# Designing a minibinder against alanine acetyltransferase

The target is alanine acetyltransferase from Gammaproteobacteria: MNYESGIFRVRELRESDANSLFYMYSGSSSSAKYISTLPHDTVESTLSKIKQWRKWYSENAPKVCVYGVAASPDDLVFGLVVFVFNEQYAEIHFGISDQFSNQGIATELCRSGLQYLKSLGVNEVRTNPFIEHLASIRVLEKSGFSNHGTLKNHARFPTLGDGLFNCADMRISL

The starting binder is: SKENYIPPVKKTVRIGDREIEVFLINDDDTFRIVLNEGKKVKVKRLTKEEALKVAEGLKSVGKDTEPLRWLKEFIKKIMD

Predicted structure:
Amino acid sequence: MNYESGIFRVRELRESDANSLFYMYSGSSSSAKYISTLPHDTVESTLSKIKQWRKWYSENAPKVCVYGVAASPDDLVFGLVVFVFNEQYAEIHFGISDQFSNQGIATELCRSGLQYLKSLGVNEVRTNPFIEHLASIRVLEKSGFSNHGTLKNHARFPTLGDGLFNCADMRISL
Amino acid sequence: SKENYIPPVKKTVRIGDREIEVFLINDDDTFRIVLNEGKKVKVKRLTKEEALKVAEGLKSVGKDTEPLRWLKEFIKKIMD
Repeated sequence: MNYESGIFRVRELRESDANSLFYMYSGSSSSAKYISTLPHDTVESTLSKIKQWRKWYSENAPKVCVYGVAASPDDLVFGLVVFVFNEQYAEIHFGISDQFSNQGIATELCRSGLQYLKSLGVNEVRTNPFIEHLASIRVLEKSGFSNHGTLKNHARFPTLGDGLFNCADMRISL
Repeated sequence: SKENYIPPVKKTVRIGDREIEVFLINDDDTFRIVLNEGKKVKVKRLTKEEALKVAEGLKSVGKDTEPLRWLKEFIKKIMD
């Protein structure tokens, strides 16, 4: 994926993005509050993940793609967008540094991801934010998603506590 | 130890009634500053000399020092 808005861009991650991704998003407890994994504990952990995710860019039909969200024109990575491809639908998952919240970026990012998936022939997109992450649900609704109910005990959110948490079943037809 | 290493630093700087969250990032000797005033966010690439001065000013947060005064003026130039 390559997308440019003049405010942000979406591109393939580079190993040189490890520091910025770690400090802005993946290693930040405040930015990672509602993601399903713990914040990365070191820059080296983030670099290791980037190396893993980069292997998927060369695959002909990857099941998962992880792209960087970078400030434009500076090219500072401050977030991620993730696509998961299933036979019947794709999933979108995204997040940006809390320092970039309230700029309208999350909604435009989501819409750019949906446009990209549509260009690949995807007809349905799903995502499943934590049920109490109201800001994420609002971004999804603004992007055209509909709420299809609650997925009970669906995902872990380690920063919120132990066990499984309820998620919103958010869907859109493209 | 790395005598010239500039570690990443995140602190809030007050300029009058303004609160600005300042994040100095060292990305393999490519230095950047992220300035967040809520609805307004700026990102700028820095020279190493600028990054050293920003780091010195951030160490002085809470004290009225020349490094902090310099940093406040530098922030204003970028934000305004």

All structures and binding outcomes here are computed predictions, not measurements.

## The binder's second strand and its neighbours

What happens when the binder takes the mutations E21D, D28N and K40R? Predicted binding is essentially unchanged. Shortening E21 costs its hydrogen bond to target Q99, while positions 28 and 40 only graze the target before and after. That bond appears dispensable. Only improvements are carried forward, so the starting binder remains the best design so far.

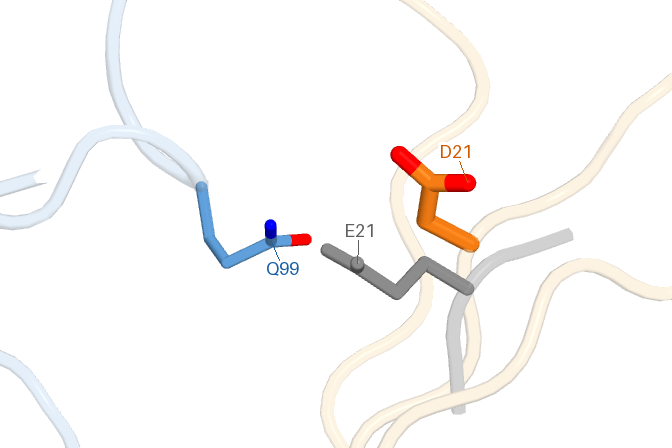
E21D beside target Q99, with the old side chain gray, the new one orange and target residues blue. Only one of the repeated predictions is pictured each time, with dashes for its possible hydrogen bonds; the description keeps to bonds found in a majority of the models.

How does D27N fare together with I78V? This variant is a poorer predicted binder, with no reliable placement on the target. D27 rests against target N19, and the amide removes its charge. I78, in the binder's second helix, has no stable target contact, so any effect there may be indirect.

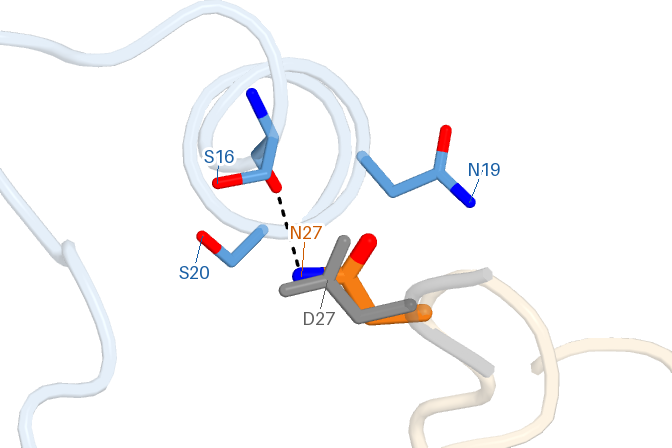
D27N with target S16, N19 and S20.

Can F23L and V41I, both hydrophobic swaps, improve the fit? Predicted affinity falls, and the pose becomes uncertain. Binder F23 lies against target Y23 and M24, and V41, on strand 4, meets target F100. Both mutations keep the greasy character but alter the shape, which may matter at either site.

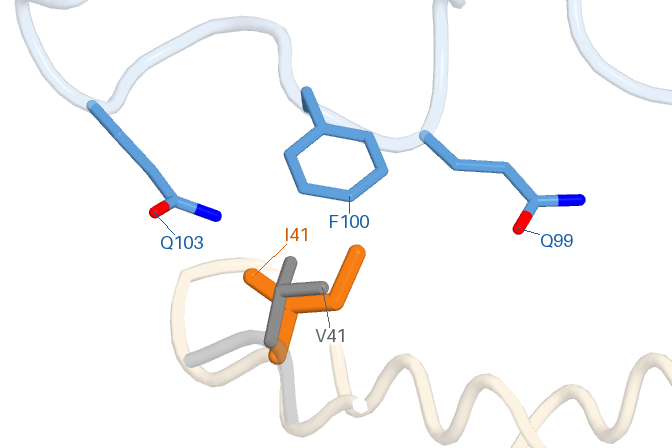
V41I with target Q99, F100 and Q103.

What about F23K, D27E and K40A? The variant is inferior by the score and has no convincing pose. Lysine brings a charge to the hydrophobic patch at target Y23 and M24, a plausible cost. However, the longer acid at 27 and the trimmed side chain at 40 could also contribute.

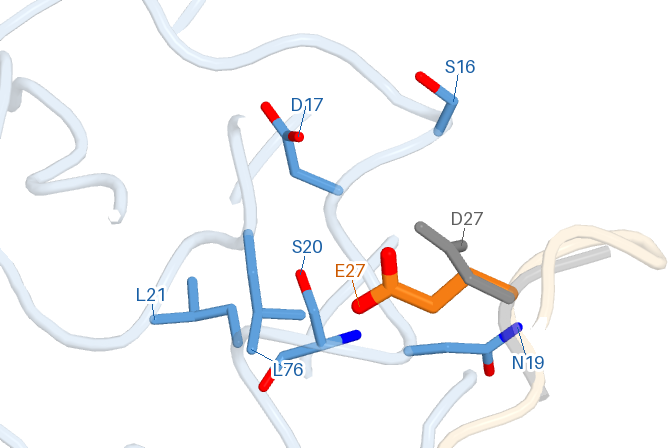
D27E laid onto the earlier design's pose, near target S16, D17, N19 and S20.

Suppose F23L is paired with D27R instead? Predicted binding is reduced, again without a settled pose. Arginine puts a long, positive side chain where a short acid met target N19. Both leucine variants have fared worse, but neither tests leucine alone.

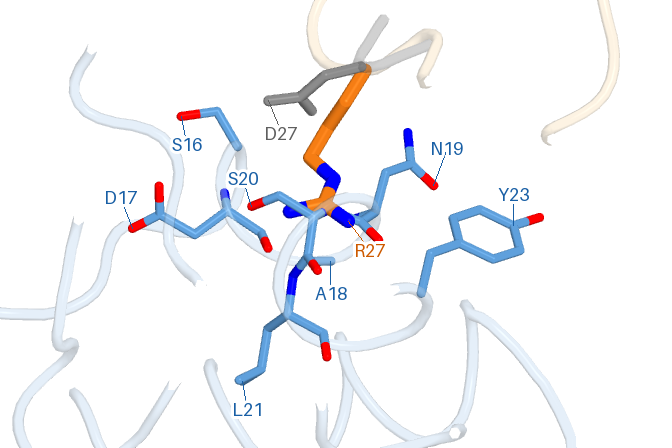
D27R laid onto the earlier design's pose, near target D17, N19 and S20.

## The N-terminal segment and the sheet

What do P8W and N36L do? The result is expected to be a weaker binder, and its position is unresolved. P8, in the N-terminal loop, sits against target Y23, and tryptophan is much bulkier and frees the backbone. On strand 3, N36 hydrogen-bonds to the backbone of target Q99, which a leucine side chain cannot do.

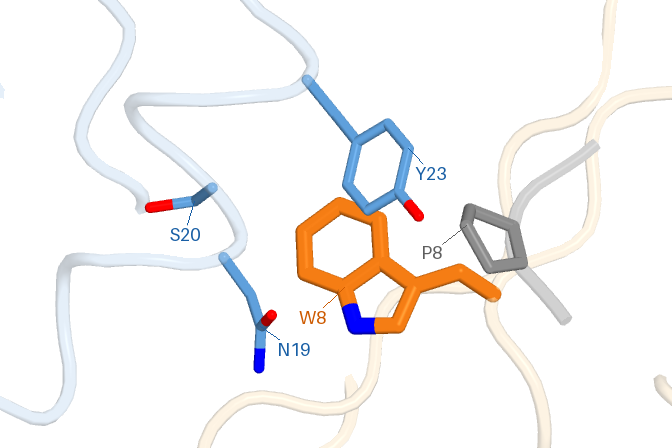
P8W with target N19, S20 and Y23.

How do two new acids, K10D and V43E, affect the binder? Predicted affinity falls, and no dependable pose emerges. K10 only skims target D98 and Q99, but binder V43 nestles against target D74, L76 and F100. A glutamate there would probably be partly buried beside another negative charge.

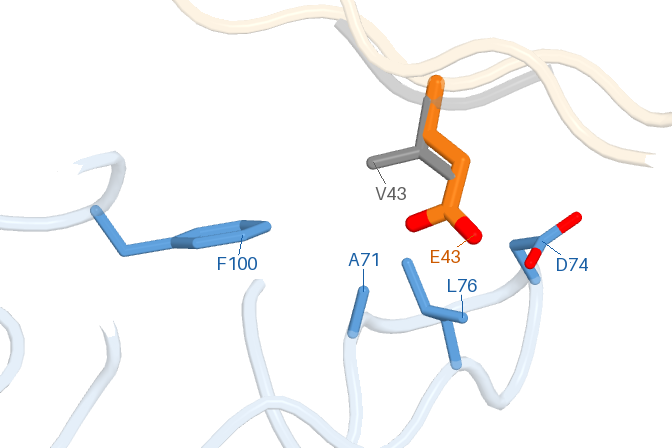
V43E laid onto the earlier design's pose, among target A71, D74, L76 and F100.

And K10M with F23Y? This is a poorer predicted binder that cannot be placed with confidence. Tyrosine adds a hydroxyl to the ring lying on target Y23 and M24, where it may lack room or a partner. Methionine meanwhile removes a positive charge near target D98.

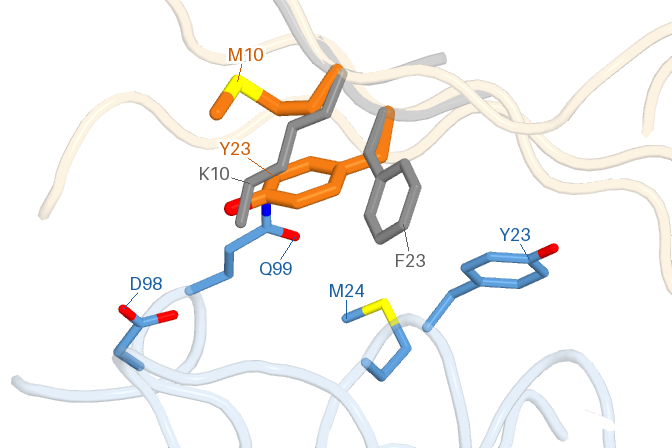
F23Y and K10M laid onto the earlier design's pose, with target Y23, M24, D98 and Q99.

## Across strands 2, 3 and 4

What if D27N comes with R32Y? Predicted binding is improved, and this variant becomes the best design so far. N27 hydrogen-bonds to both the side chain and the backbone of target S20. Y32 gives up arginine's salt bridge and hydrogen bond to target D74, but still lies against D74 and L76. Binder I25 now also reaches target S20 and Y23, and binder V43 reaches A71.

A neutral amide may suit the neighbourhood of target D17, and an aromatic ring may suit L76. Since D27N also appeared in a poorer variant, its value cannot be separated from that of its partners.

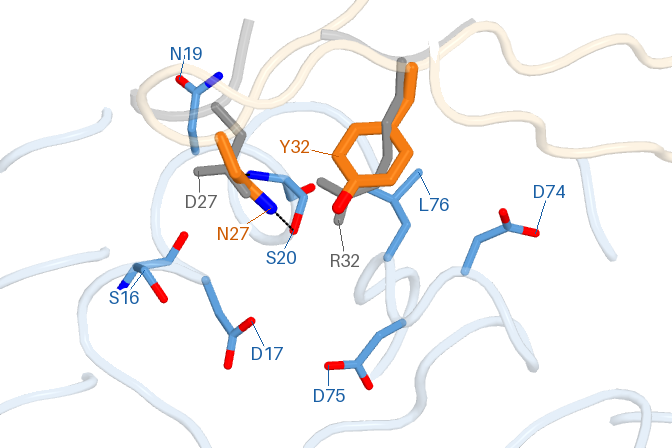
D27N and R32Y with target D17, S20, D74 and L76.

Building on that design, what do Y32H, N36G and R45G bring? The variant is inferior by the score, with no trustworthy pose. Histidine offers target L76 a smaller, more polar ring, and R45G removes a residue that hydrogen-bonds to the backbone of target D74. N36 now scarcely contacts target Q99, but two glycines could loosen the binder's sheet.

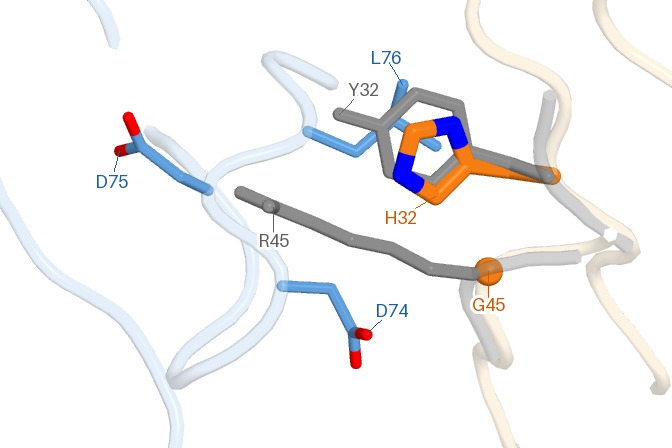
Y32H and R45G with target D74, D75 and L76.

Does strand 3 accept V34S and N36R? Predicted binding is reduced, and the pose is in doubt. V34 presses on target F100, and a small, polar serine would cover that ring less well. Arginine also adds bulk and charge near target Q99.

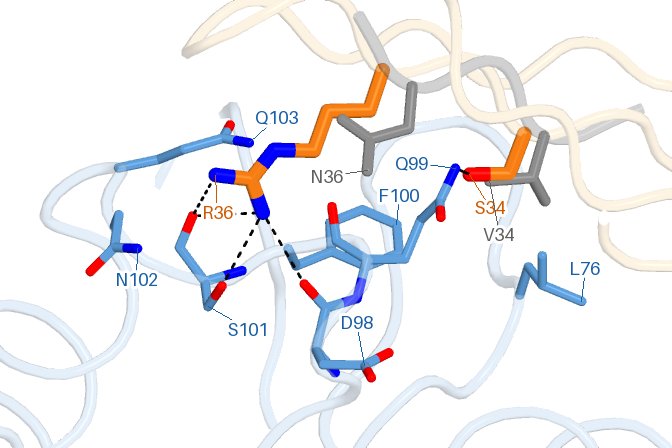
N36R and V34S with target Q99, F100 and Q103.

What comes of F23M, N26R and N27D together? Predicted affinity stays about level, so none of them is kept. M23 holds on to target M24 but loses Y23, which binder I25 also leaves and P7 picks up. R26 preserves the backbone hydrogen bond to target N19. D27 still bonds to target S20 but puts a negative charge near D17, so gains and losses may cancel.

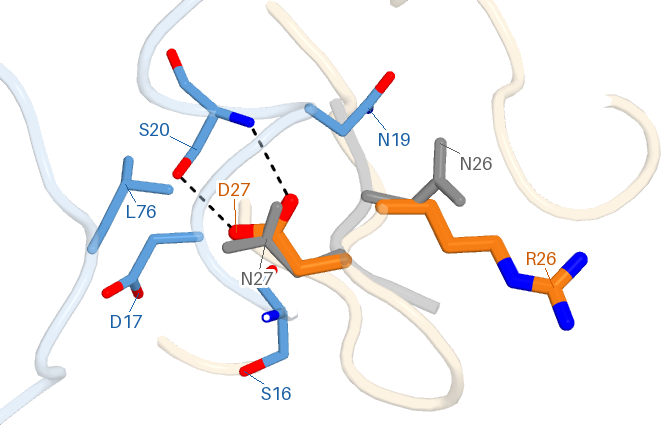
N27D and N26R with target D17, N19 and S20.

How about N36G with K39Y? This variant is expected to be a weaker binder and finds no clear pose. N36 and the loop residue K39 merely brush target Q99 and Q103, respectively, so direct contacts explain little. An effect on the turn between strands 3 and 4 is possible.

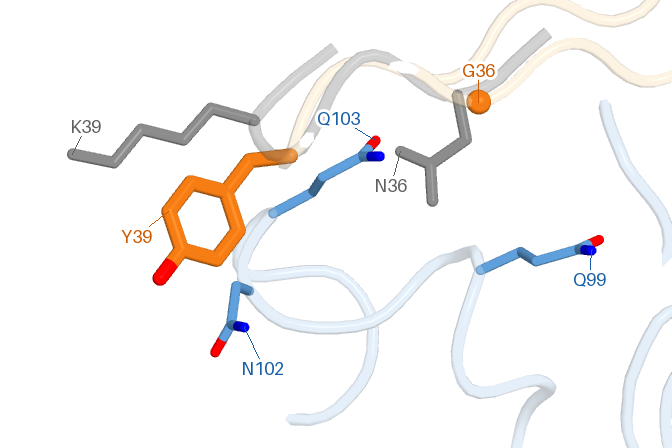
K39Y and N36G with target Q99, N102 and Q103.

## The N-terminal loop and the strands

What happens when F23M is combined with N26Q? Predicted affinity rises sharply, giving a new best design so far. M23 rests on target M24, and Q26 keeps the backbone bond to target N19. In the N-terminal loop, Y5 now meets target V43 and E44, and I6 forms its own backbone bond to N19. Binder E21 loses its bond to target Q99, and I25 its contact with Y23.

The newly engaged loop may explain the gain. F23M gave no net improvement alongside N26R and N27D, so glutamine at 26, asparagine at 27, or both probably matter too.

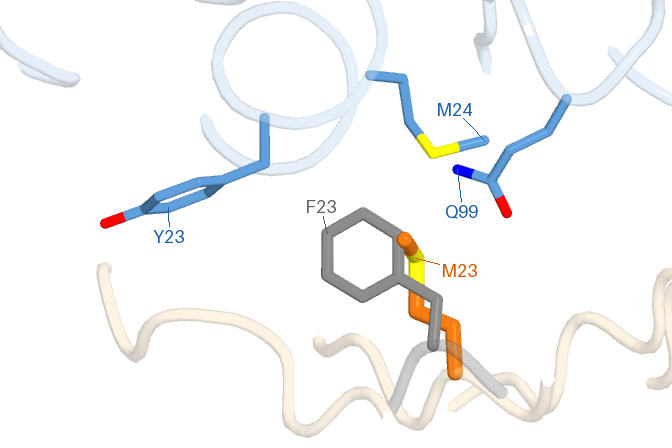
F23M with target Y23, M24 and Q99.

Next, what is the effect of Y5Q and K63F? The variant is a poorer predicted binder. Q5 makes no lasting contact where tyrosine touched target V43 and E44, and binder N27 no longer fits snugly against target S20. Position 63 stays off the interface with either residue. A less firmly anchored loop is one possible explanation.

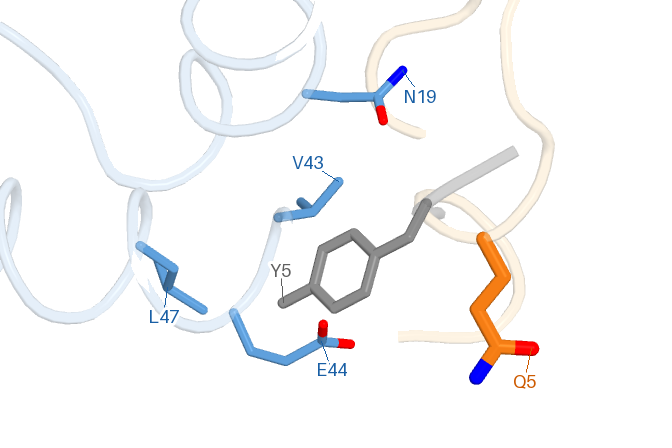
Y5Q with target N19, V43, E44 and L47.

How does the binder respond to N4Y and V41E? Predicted affinity falls steeply, and no credible pose remains. N4 has only a glancing contact with target N19, whereas V41 sits against target F100 and Q103. Forcing a charge against the phenylalanine ring is the likelier cause, though the bulky tyrosine may contribute.

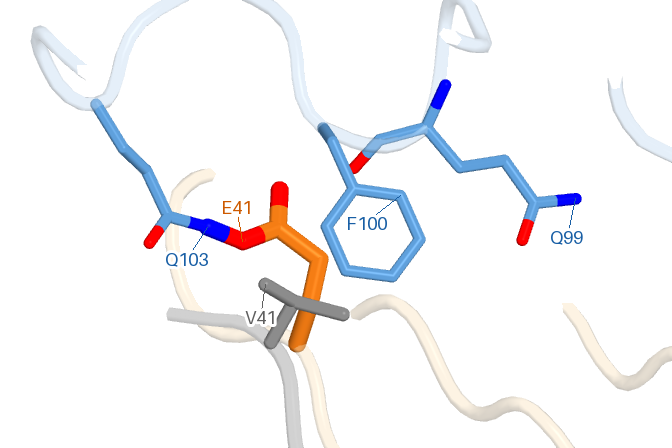
V41E with target Q99, F100 and Q103.

What do Y5N, I6M and N36Q achieve? The variant is superior by the score, and all three mutations are kept. N5 leaves target V43 and E44 to lie against N19, while M6 retains the backbone bond to N19. Q36 rests against target Q99 in place of asparagine's hydrogen bond to its backbone. Binder N27 gains contact with target S16, and R45 loses a hydrogen bond to the D74 backbone.

Tyrosine is evidently not essential at position 5. Asparagine finds a new partner where glutamine found none, although no single mutation can take the credit.

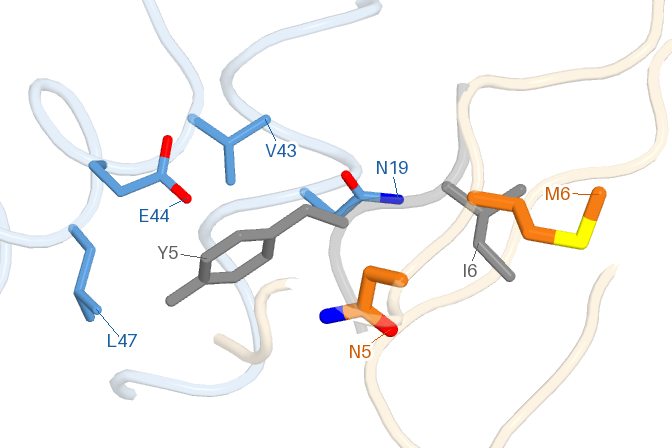
Y5N and I6M with target N19, V43, E44 and L47.

## What the target wants

The best design overall carries Y5N, I6M, F23M, N26Q, D27N, R32Y and N36Q. It is expected to be a much stronger binder than the start, and its interface is modelled with confidence.

Its sequence is: SKENNMPPVKKTVRIGDREIEVMLIQNDDTFYIVLQEGKKVKVKRLTKEEALKVAEGLKSVGKDTEPLRWLKEFIKKIMD

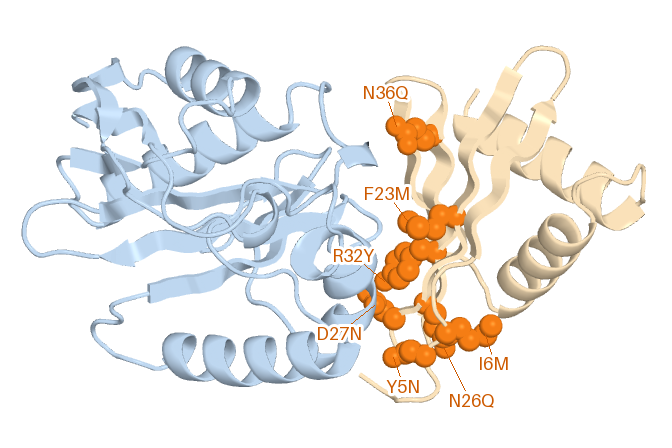
The final complex, with the target pale blue, the binder pale orange and the side chains that differ from the start as orange spheres.

The predictions favor a hydrophobic sheet face over target M24, L76 and F100. The binder supplies it with methionine at 23, isoleucine at 25, tyrosine at 32 and valines at 41 and 43, while prolines 7 and 8 cover target Y23.

At the polar rim, they favor neutral amides at binder positions 5, 26, 27 and 36, with N27 bonding to target S20 and Q36 lying against Q99. Backbone hydrogen bonds link binder positions 6 and 26 to target N19, 39 to Q103, and 45 to D74. The starting salt bridge to D74 is not required.

The predictions argue against acids at binder positions 41 and 43, serine at 34, glycine at 36 or 45, and leucine, lysine or tyrosine at 23. Each was tried only alongside other mutations, so these are cautions rather than firm rules.